The binder, a nanobody, covers a patch of short helical stretches and adjoining loops on 6-carboxy-5,6,7,8-tetrahydropterin synthase from Pseudomonadota. This surface mixes proline, valine and aromatic side chains with polar groups and exposed backbone.

Target sequence: MITLSKTFTIEAAHYLPERPNPHGHSYEVEVWVKGDENSDYVIGEAKFDQKASAVVSQLDHRVLNDVIPVPTTENIARWIWNNLESELSLFKVVVRRPTIKMACEYYGGNYGIRGYAFTQPK

Starting binder: EVQLVESGGGLVQPGGSLRLSCAASGGTSNSIVDGWFRQAPGKEREFVAAIIASLGRTAYADSVKGRFTISADNSKNTAYLQMNSLKPEDTAVYYCAKGNMVGWLDWGQGTLVTVSS

Structure prediction before any mutation:
Amino acid sequence: MITLSKTFTIEAAHYLPERPNPHGHSYEVEVWVKGDENSDYVIGEAKFDQKASAVVSQLDHRVLNDVIPVPTTENIARWIWNNLESELSLFKVVVRRPTIKMACEYYGGNYGIRGYAFTQPK
Amino acid sequence: EVQLVESGGGLVQPGGSLRLSCAASGGTSNSIVDGWFRQAPGKEREFVAAIIASLGRTAYADSVKGRFTISADNSKNTAYLQMNSLKPEDTAVYYCAKGNMVGWLDWGQGTLVTVSS
């Protein structure tokens, strides 16, 4: 198995039930894709960037609660995974909080929830 | 095919109070989060409040903290938004929503709240 990754930076705010003072945070997002180890390329750079940025950018400069009901680092990673898995052969999604030196690595799995980027009611 | 119906909107004077209700009907829902959103004329819809009733946990946007209270009655499949100390800038169409931890799944059609003298 061979992997390729891209890193994105987003700025977002959130309100969490457990925390009295939710504020804006910088996040580093890594999207990791897997490929056939016998191939010269996992995926073309432009296609990878286009697909990954189209999803990750939906969280940038947002109040994350608009999209993710409980916007923990873990649920941000799950949301990104769920919205990319039909477009990319994902290995993992990593969401980092650099200011507190924490990260969540999500490898996919049976969470029992199918998360989509829902548009607002029309 | 869960349907959400808001009620309790109307015209109220500044400083007044309203209580919104969101009743769910029409099927089984896997939702565990109830939420309220609002959309003022010419603005994007914004998050107001959310509750995970089974855990007794709430979250509020800064603009409504201390004035609005979200609650839920799981036995009636109903969520509530108590709005106190209303201001003209609270004028909006209010929407309820139900979701899981990672996504909003179902939305109501909205109820108008007008805060005006």
């Amino acid at each position: 198995m061979i992997t390729l990754s891209k890193t994105f930076t987003i700025e977002a705010a959130h309100y969490l039930p457990e925390r009295p003072n939710p504020h804006g945070h910088s996040y580093e997002v890594e999207v990791w894709v897997k490929g056939d180890e016998n191939s010269d390329y996992v995926i073309g750079e432009a296609k990878f960037d286009q697909k990954a940025s189209a999803v990750v950018s939906q969280l940038d400069h947002r109040v994350l609660n608009d999209v993710i009901p409980v916007p923990t680092t873990e649920n941000i990673a799950r949301w990104i995974w769920n919205n990319l898995e039909s477009e990319l052969s994902l290995f993992k999604v990593v969401v980092r909080r650099p200011t507190i030196k924490m990260a969540c690595e999500y490898y996919g799995g049976n969470y029992g929830i199918r998360g989509y980027a829902f548009t607002q009611p029309k | 095919e869960v349907q959400l119906v808001e009620s309790g909107g109307g015209l109220v004077q500044p400083g007044g109070s309203l209580r919104l209700s969101c009743a769910a009907s029409g099927g089984t829902s896997n939702s565990i989060v109830d939420g309220w959103f609002r959309q003022a004329p010419g603005k994007e819809r914004e998050f107001v409040a959310a509750i995970i009733a089974s855990l007794g946990r709430t979250a509020y946007a800064d603009s409504v903290k201390g004035r609005f209270t979200i609650s839920a009655d799981n036995s009636k499949n109903t969520a509530y938004l108590q709005m106190n100390s209303l201001k003209p800038e609270d004028t909006a169409v209010y929407y309820c929503a139900k979701g899981n931890m990672v996504g909003w799944l179902d939305w109501g059609q909205g109820t108008l709240v007008t805060v005006s003298s």

All structures and binding changes described here are computational predictions, with no measurement to confirm them. Numbering runs sequentially along each chain and follows no antibody scheme.

At the start, the nanobody's CDR3 lies against target N65, V67, P69, V70, N75 and R78. CDR2 meets the target loop around Y15 to E18, while framework residues contact target Y15, N65 and D66. Each trial makes one or more replacements in the parent sequence, meaning the best design so far.

## Trial 1: T58->V + N100->G + L105->N

Binder T58, in CDR2, grazes target L16 and P17. In CDR3, N100 brushes target P69 and L105 brushes target F118. The predicted outcome is a large loss of binding, so the parent sequence stays.

The variant cannot be placed reliably on the target. Glycine may make CDR3 too flexible, but the effects of the three replacements cannot be separated.

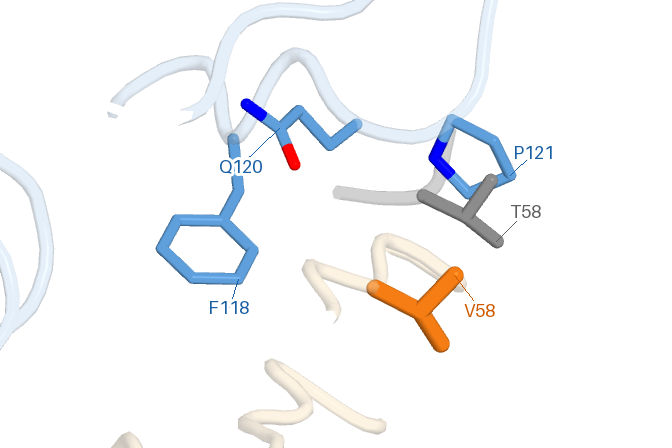
T58->V is shown with target F118, Q120 and P121, with the old side chain gray, the new one orange and target residues blue. In every panel, a dashed line is a polar contact in that particular model; the description keeps to bonds found in a majority of the models.

## Trial 2: W104->F

W104, in CDR3, rests against target V67 and P69 and hydrogen bonds to the backbone of target N65. In this binder, the replacement is predicted to impair binding severely.

No dependable bound arrangement emerges. Phenylalanine is still aromatic, but it is smaller and lacks the indole NH, so the site probably needs tryptophan's breadth, its hydrogen bond, or both.

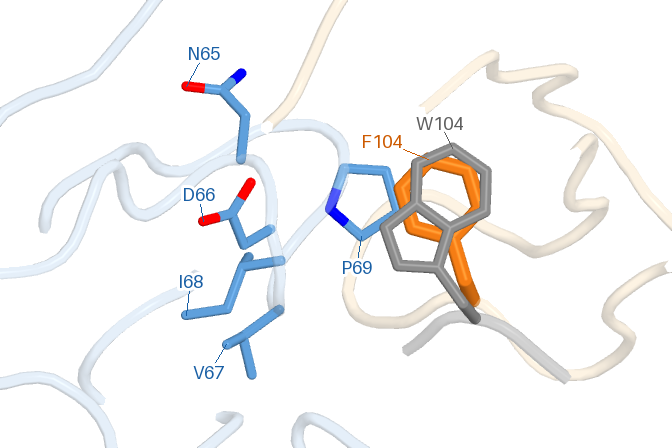
W104->F is shown beside target residues N65 through P69.

## Trial 3: G103->T

G103, also in CDR3, makes only glancing contact with target V67 and P69. For predicted binding, the replacement is beneficial, and T103 joins the parent sequence.

Threonine keeps those light contacts and just reaches target W79 and F118, while neighbouring binder V102 now settles against W79. A branched residue in place of glycine may steady the loop and help seat its neighbour.

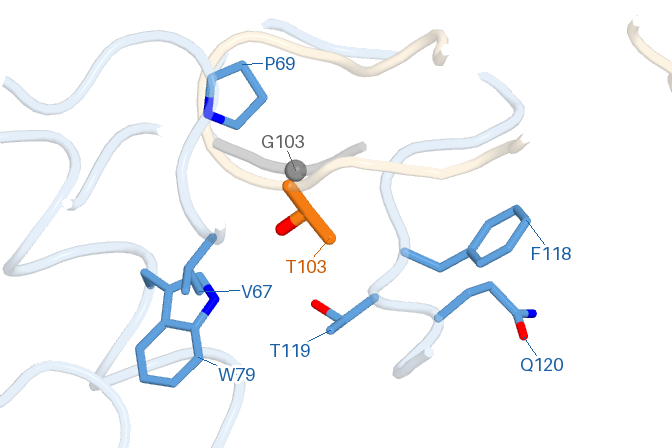
G103->T is shown with target V67, P69, W79 and F118.

## Trial 4: L105->I

In the new parent sequence, CDR3 residue L105 skims target Y116. The replacement leaves the binder's modelled hold about as it was and is not kept.

Isoleucine makes no lasting target contact, and the binder shifts position. The leucine contact was probably worth little.

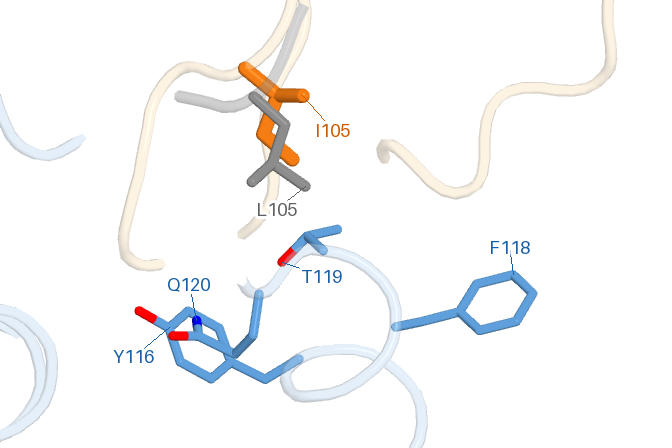
L105->I is shown near target Y116, F118, T119 and Q120.

## Trial 5: T28->I

T28 sits in CDR1, without consistent contact with the target. Computed binding by the variant resembles that of the parent sequence, which is retained.

Isoleucine likewise stays out of the interface. Elsewhere, binder K65 gains a hydrogen bond to the backbone of target P20, with no evident benefit.

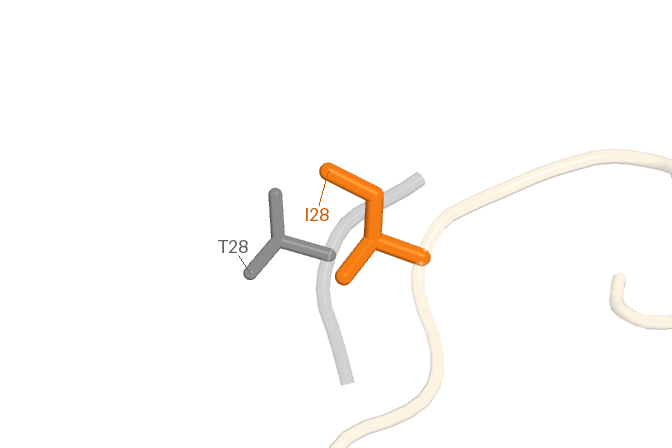
T28->I is shown with no target residue close enough to draw.

## Trial 6: T58->Y + W104->F + L105->S

Binder T58 and L105 lightly touch target P17 and Y116, respectively, while W104 engages target N65, V67 and P69. The computed outcome is a large loss of binding, and the set is dropped.

There is no trustworthy complex to inspect. W104->F was very damaging alone in trial 2 and could suffice to explain this, so little can be said about the other replacements.

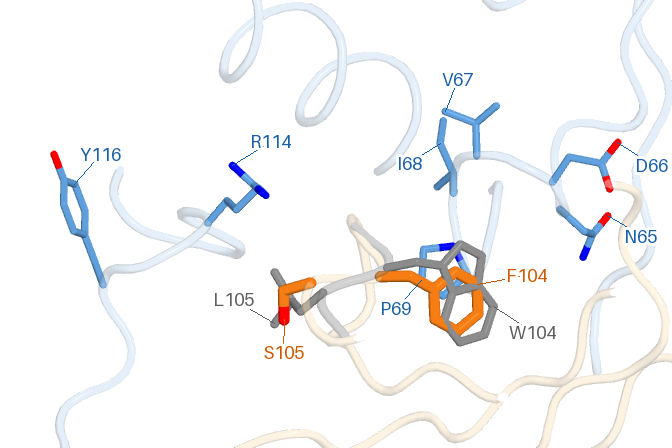
W104->F + L105->S is shown with target N65 through P69, R114 and Y116.

## Trial 7: W104->V

This replaces the CDR3 tryptophan that covers target V67 and P69 and bonds to the N65 backbone. Introduced into this binder, valine is expected to impair binding greatly, so W104 stays.

The variant has no well-defined position on the target. Valine is hydrophobic, but it presumably cannot span the same surface, and its side chain cannot donate a hydrogen bond.

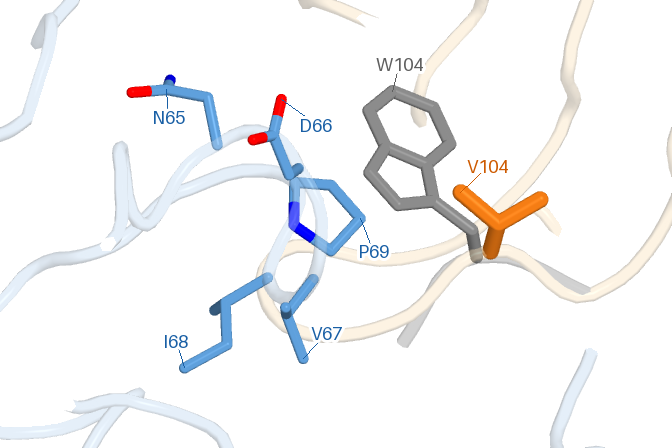
W104->V, laid onto the earlier design's pose, is shown with target N65 through P69.

## Trial 8: V102->A

V102, in CDR3, nestles among target N75, R78, W79 and Y111. For modelled binding, the replacement is strongly detrimental, and it is discarded.

Alanine retains only the N75 contact. Valine's methyl groups apparently fill a recess formed by the aromatic rings and the arginine side chain, which alanine is too short to reach.

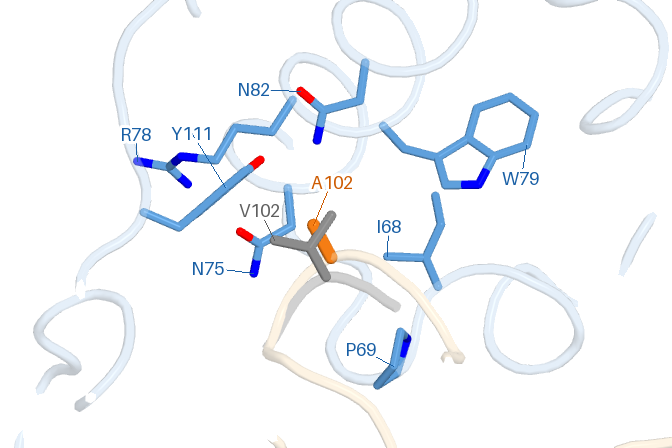
V102->A is shown with target N75, R78, W79 and Y111.

## Trial 9: A59->V

A59, in CDR2, lies against target Y15 and P17. The replacement leaves the predicted hold tighter, and V59 is carried forward.

Valine contacts target Y15 and L16, and binder D62 gains a backbone hydrogen bond to Y15. A somewhat larger nonpolar side chain seems to fit this hydrophobic stretch of loop more snugly.

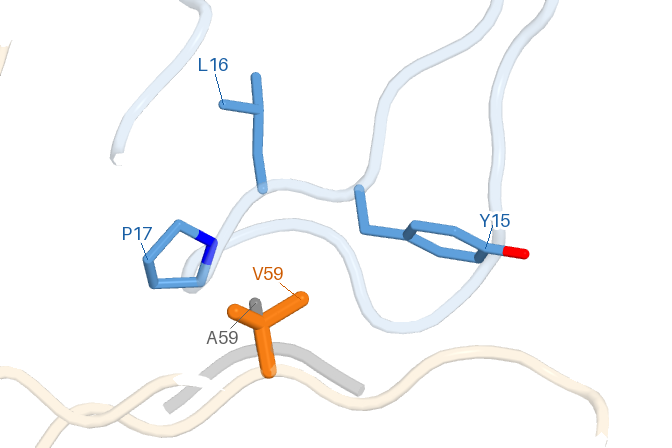
A59->V is shown with target Y15, L16 and P17.

## Trial 10: I52->T + M101->I + T103->N

I52, in CDR2, grazes target P17 and V70. In CDR3, M101 leans on target V70, pairs with it backbone to backbone and makes a backbone hydrogen bond to target N75, while T103 brushes target V67, P69 and W79. Predicted binding by the variant trails that of the parent sequence, which stands.

Binder I101 and N103 preserve their predecessors' contacts, but T52 loses touch with the target. Lost hydrophobic cover at position 52 is a possible cause, although no replacement is isolated here.

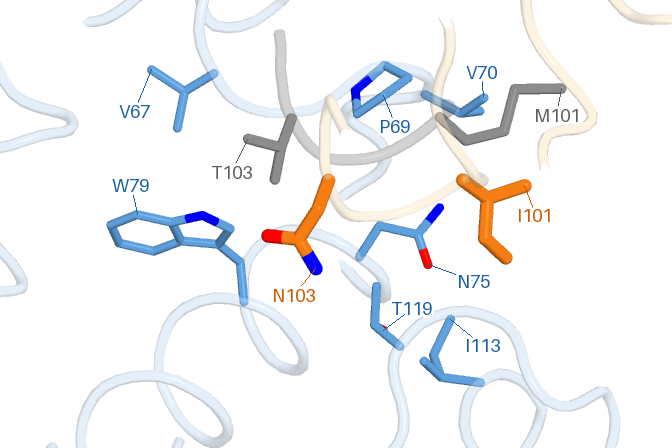
M101->I + T103->N is shown with target V67, P69, V70, N75 and W79.

## Trial 11: L105->I

This CDR3 replacement returns in a parent sequence where L105 has no persistent target contact. The predicted outcome is no real change in binding, and leucine stays.

Isoleucine finds no partner either, so the exchange of similar side chains probably goes unnoticed at the interface.

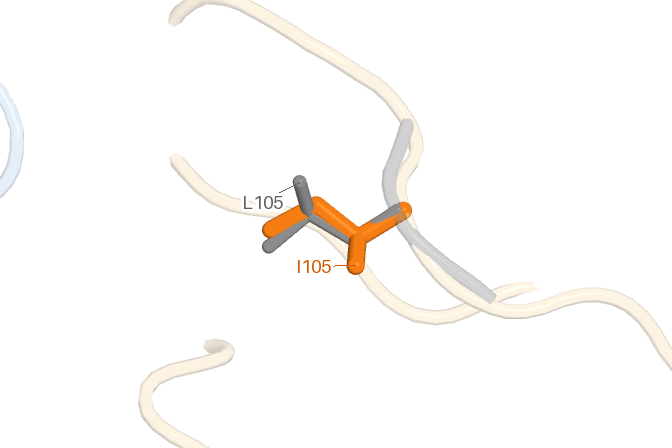
L105->I is shown with the old binder laid onto the new pose and no target residue near enough to draw.

## Trial 12: L55->R + R57->Y + M101->D

In CDR2, L55 has no regular partner and R57 rests on target P17. M101, in CDR3, contacts target V70 and makes backbone hydrogen bonds to V70 and N75. Introduced together, the replacements improve predicted binding, and all three enter the parent sequence.

R55 remains off the interface, while Y57 spans target P17 and V70. D101 keeps methionine's interactions and adds contact and a hydrogen bond with target Y111. Binder I32 now meets target F118, and binder N100 sits against target G112, bonding to its backbone. An aromatic ring suits proline and valine, and a carboxylate suits a tyrosine hydroxyl, so either could contribute, but the credit belongs to the set.

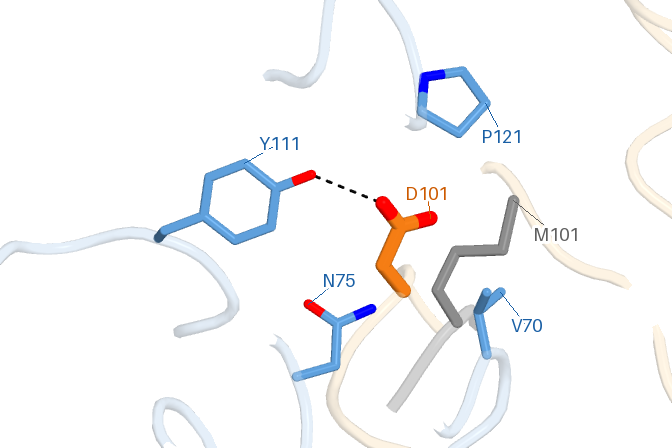
M101->D is shown with target V70, N75, Y111 and P121.

## Trial 13: D101->E + V102->S + D106->Y

All three lie in CDR3. D101 engages target V70, N75 and Y111; V102 contacts target N75, R78, W79, Y111 and G112; and D106 forms a salt bridge with target R114. For computed binding, the combination is detrimental and is not kept.

E101 holds only target V70, S102 only target N75, and Y106 nothing steadily. Binder I32 loses target F118 and binder N100 loses target G112, although framework F47 gains contact with target D66. A small polar residue in the valine's recess, a longer acid and a missing charge pair could each cost something.

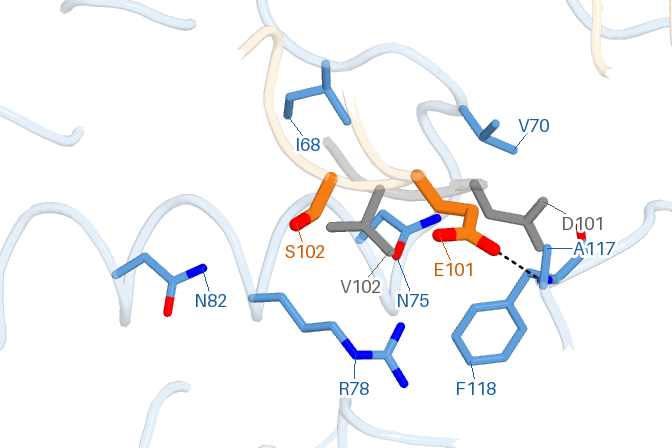
D101->E + V102->S is shown with target I68, V70, N75 and R78.

## Trial 14: N100->W

N100, in CDR3, touches target G112 and F118 and hydrogen bonds to the G112 backbone. The replacement leaves the modelled hold much looser, so asparagine stays.

Tryptophan lies instead against target I68, P69, V70 and N75, and the binder moves. Its W107 gains target P121, but its I32 loses F118, its V102 loses G112, and its D101 loses the backbone bond to N75. The bulky ring probably makes its own contacts by displacing a better overall fit.

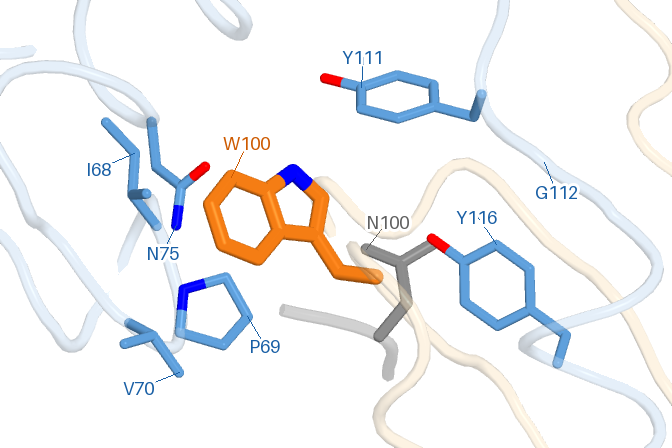
N100->W is shown with target I68, P69, V70, N75 and G112.

## Trial 15: N30->D

N30, in CDR1, hydrogen bonds to the backbone of target G115. Expected binding by the variant resembles that of the parent sequence, which remains in place.

Aspartate, similar in shape, keeps a bond to that backbone and fits closer against G115, while binder D101 loses its backbone bond to target N75. These changes may cancel or simply be minor.

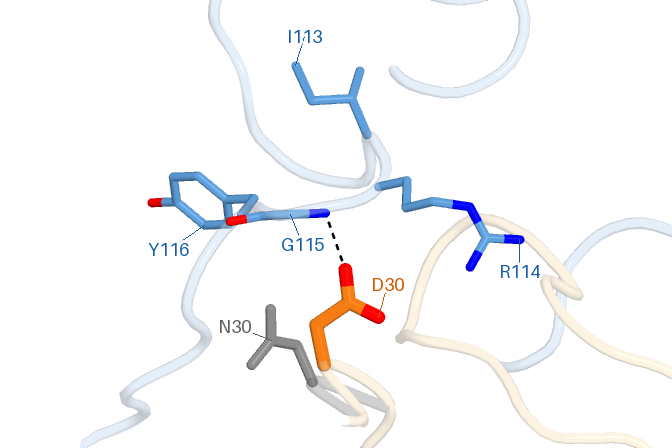
N30->D is shown with target I113, R114, G115 and Y116.

## Trial 16: R55->E + Y57->R + T103->I

In CDR2, R55 has no stable contact and Y57 covers target P17 and V70. T103, in CDR3, skims target V67, P69, W79 and G112. The modelled outcome is a loss of binding, and the set is dropped.

E55 stays unengaged, R57 keeps P17 but trades V70 for a salt bridge with target E18, and I103 no longer reaches W79. The binder shifts and its D101 gains a hydrogen bond to target N75. However, its I32 and N100 leave target F118, and its L105 loses a backbone bond to target R114. The new polar interactions apparently do not repay what is lost.

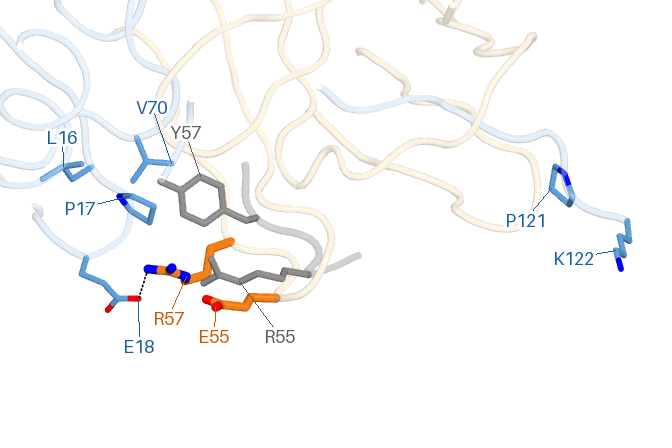
R55->E + Y57->R is shown with target L16, P17, E18 and V70.

## Trial 17: T58->R

T58, in CDR2, only brushes target P17. For predicted binding, the replacement is neutral, and threonine stays.

Arginine makes the same faint contact. Tolerance of such a large, charged residue suggests that the side chain points mostly away from the target.

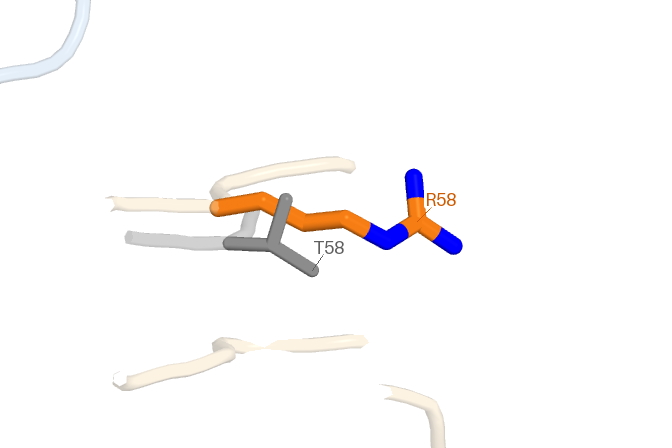
T58->R is shown with no target residue close enough to include.

## Trial 18: W104->M

CDR3 residue W104 still lies across target V67 and P69 and bonds to the N65 backbone. The replacement leaves the computed hold far looser and is discarded.

Methionine keeps only the P69 contact. Together with phenylalanine and valine, this suggests that hydrophobicity alone cannot substitute for a broad ring carrying a hydrogen bond donor.

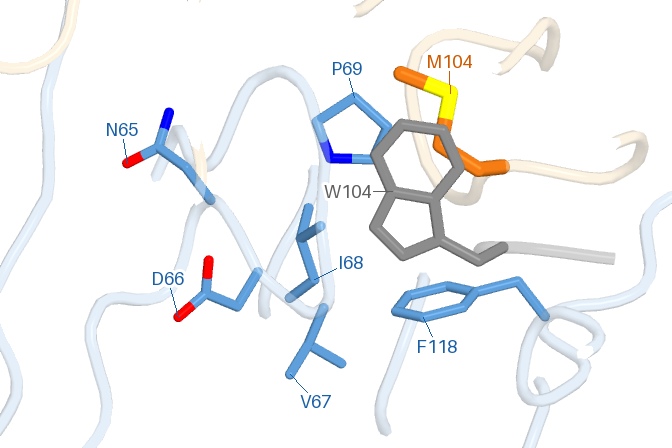
W104->M is shown with target N65 through P69 and F118.

## The best design

The best design comes from trial 12 and carries L55->R + R57->Y + A59->V + M101->D + G103->T. It is predicted to bind far better than the starting nanobody, with a confidently modelled interface.

Final sequence: EVQLVESGGGLVQPGGSLRLSCAASGGTSNSIVDGWFRQAPGKEREFVAAIIASRGYTVYADSVKGRFTISADNSKNTAYLQMNSLKPEDTAVYYCAKGNDVTWLDWGQGTLVTVSS

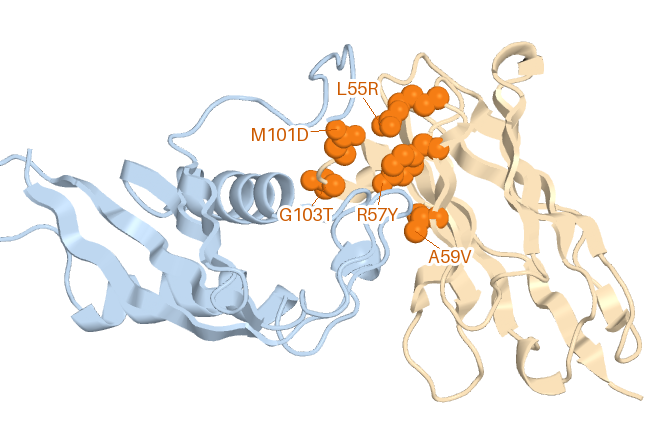
The whole final complex is shown with the target pale blue, the binder pale orange and the side chains that differ from the start as orange spheres.

## What this target wants

The predictions favor an interface anchored by CDR3. The clearest preferences are tryptophan at binder position 104, covering target V67 and P69 while bonding to the N65 backbone, and valine at 102, among target N75, R78, W79 and Y111. Between them, threonine is preferred to glycine at 103. Compact, polar N100 fits beside target G112. Binder D101 and D106 pair with target Y111 and R114, though their value is seen only in combined replacements.

In CDR2, the predictions favor valine over alanine at 59, against target Y15 and L16, and less certainly tyrosine at 57, over target P17 and V70. Framework F37, F47, A61 and D62 complete the modelled footprint but were never varied. Single replacements at binder positions 28, 30, 58 and 105 make little predicted difference.

The predictions argue against replacing W104 with a smaller hydrophobic residue, shrinking V102, or putting a bulky ring at 100. They also caution against pursuing a new contact or salt bridge that pulls the binder away from the target loop running from G112 to F118.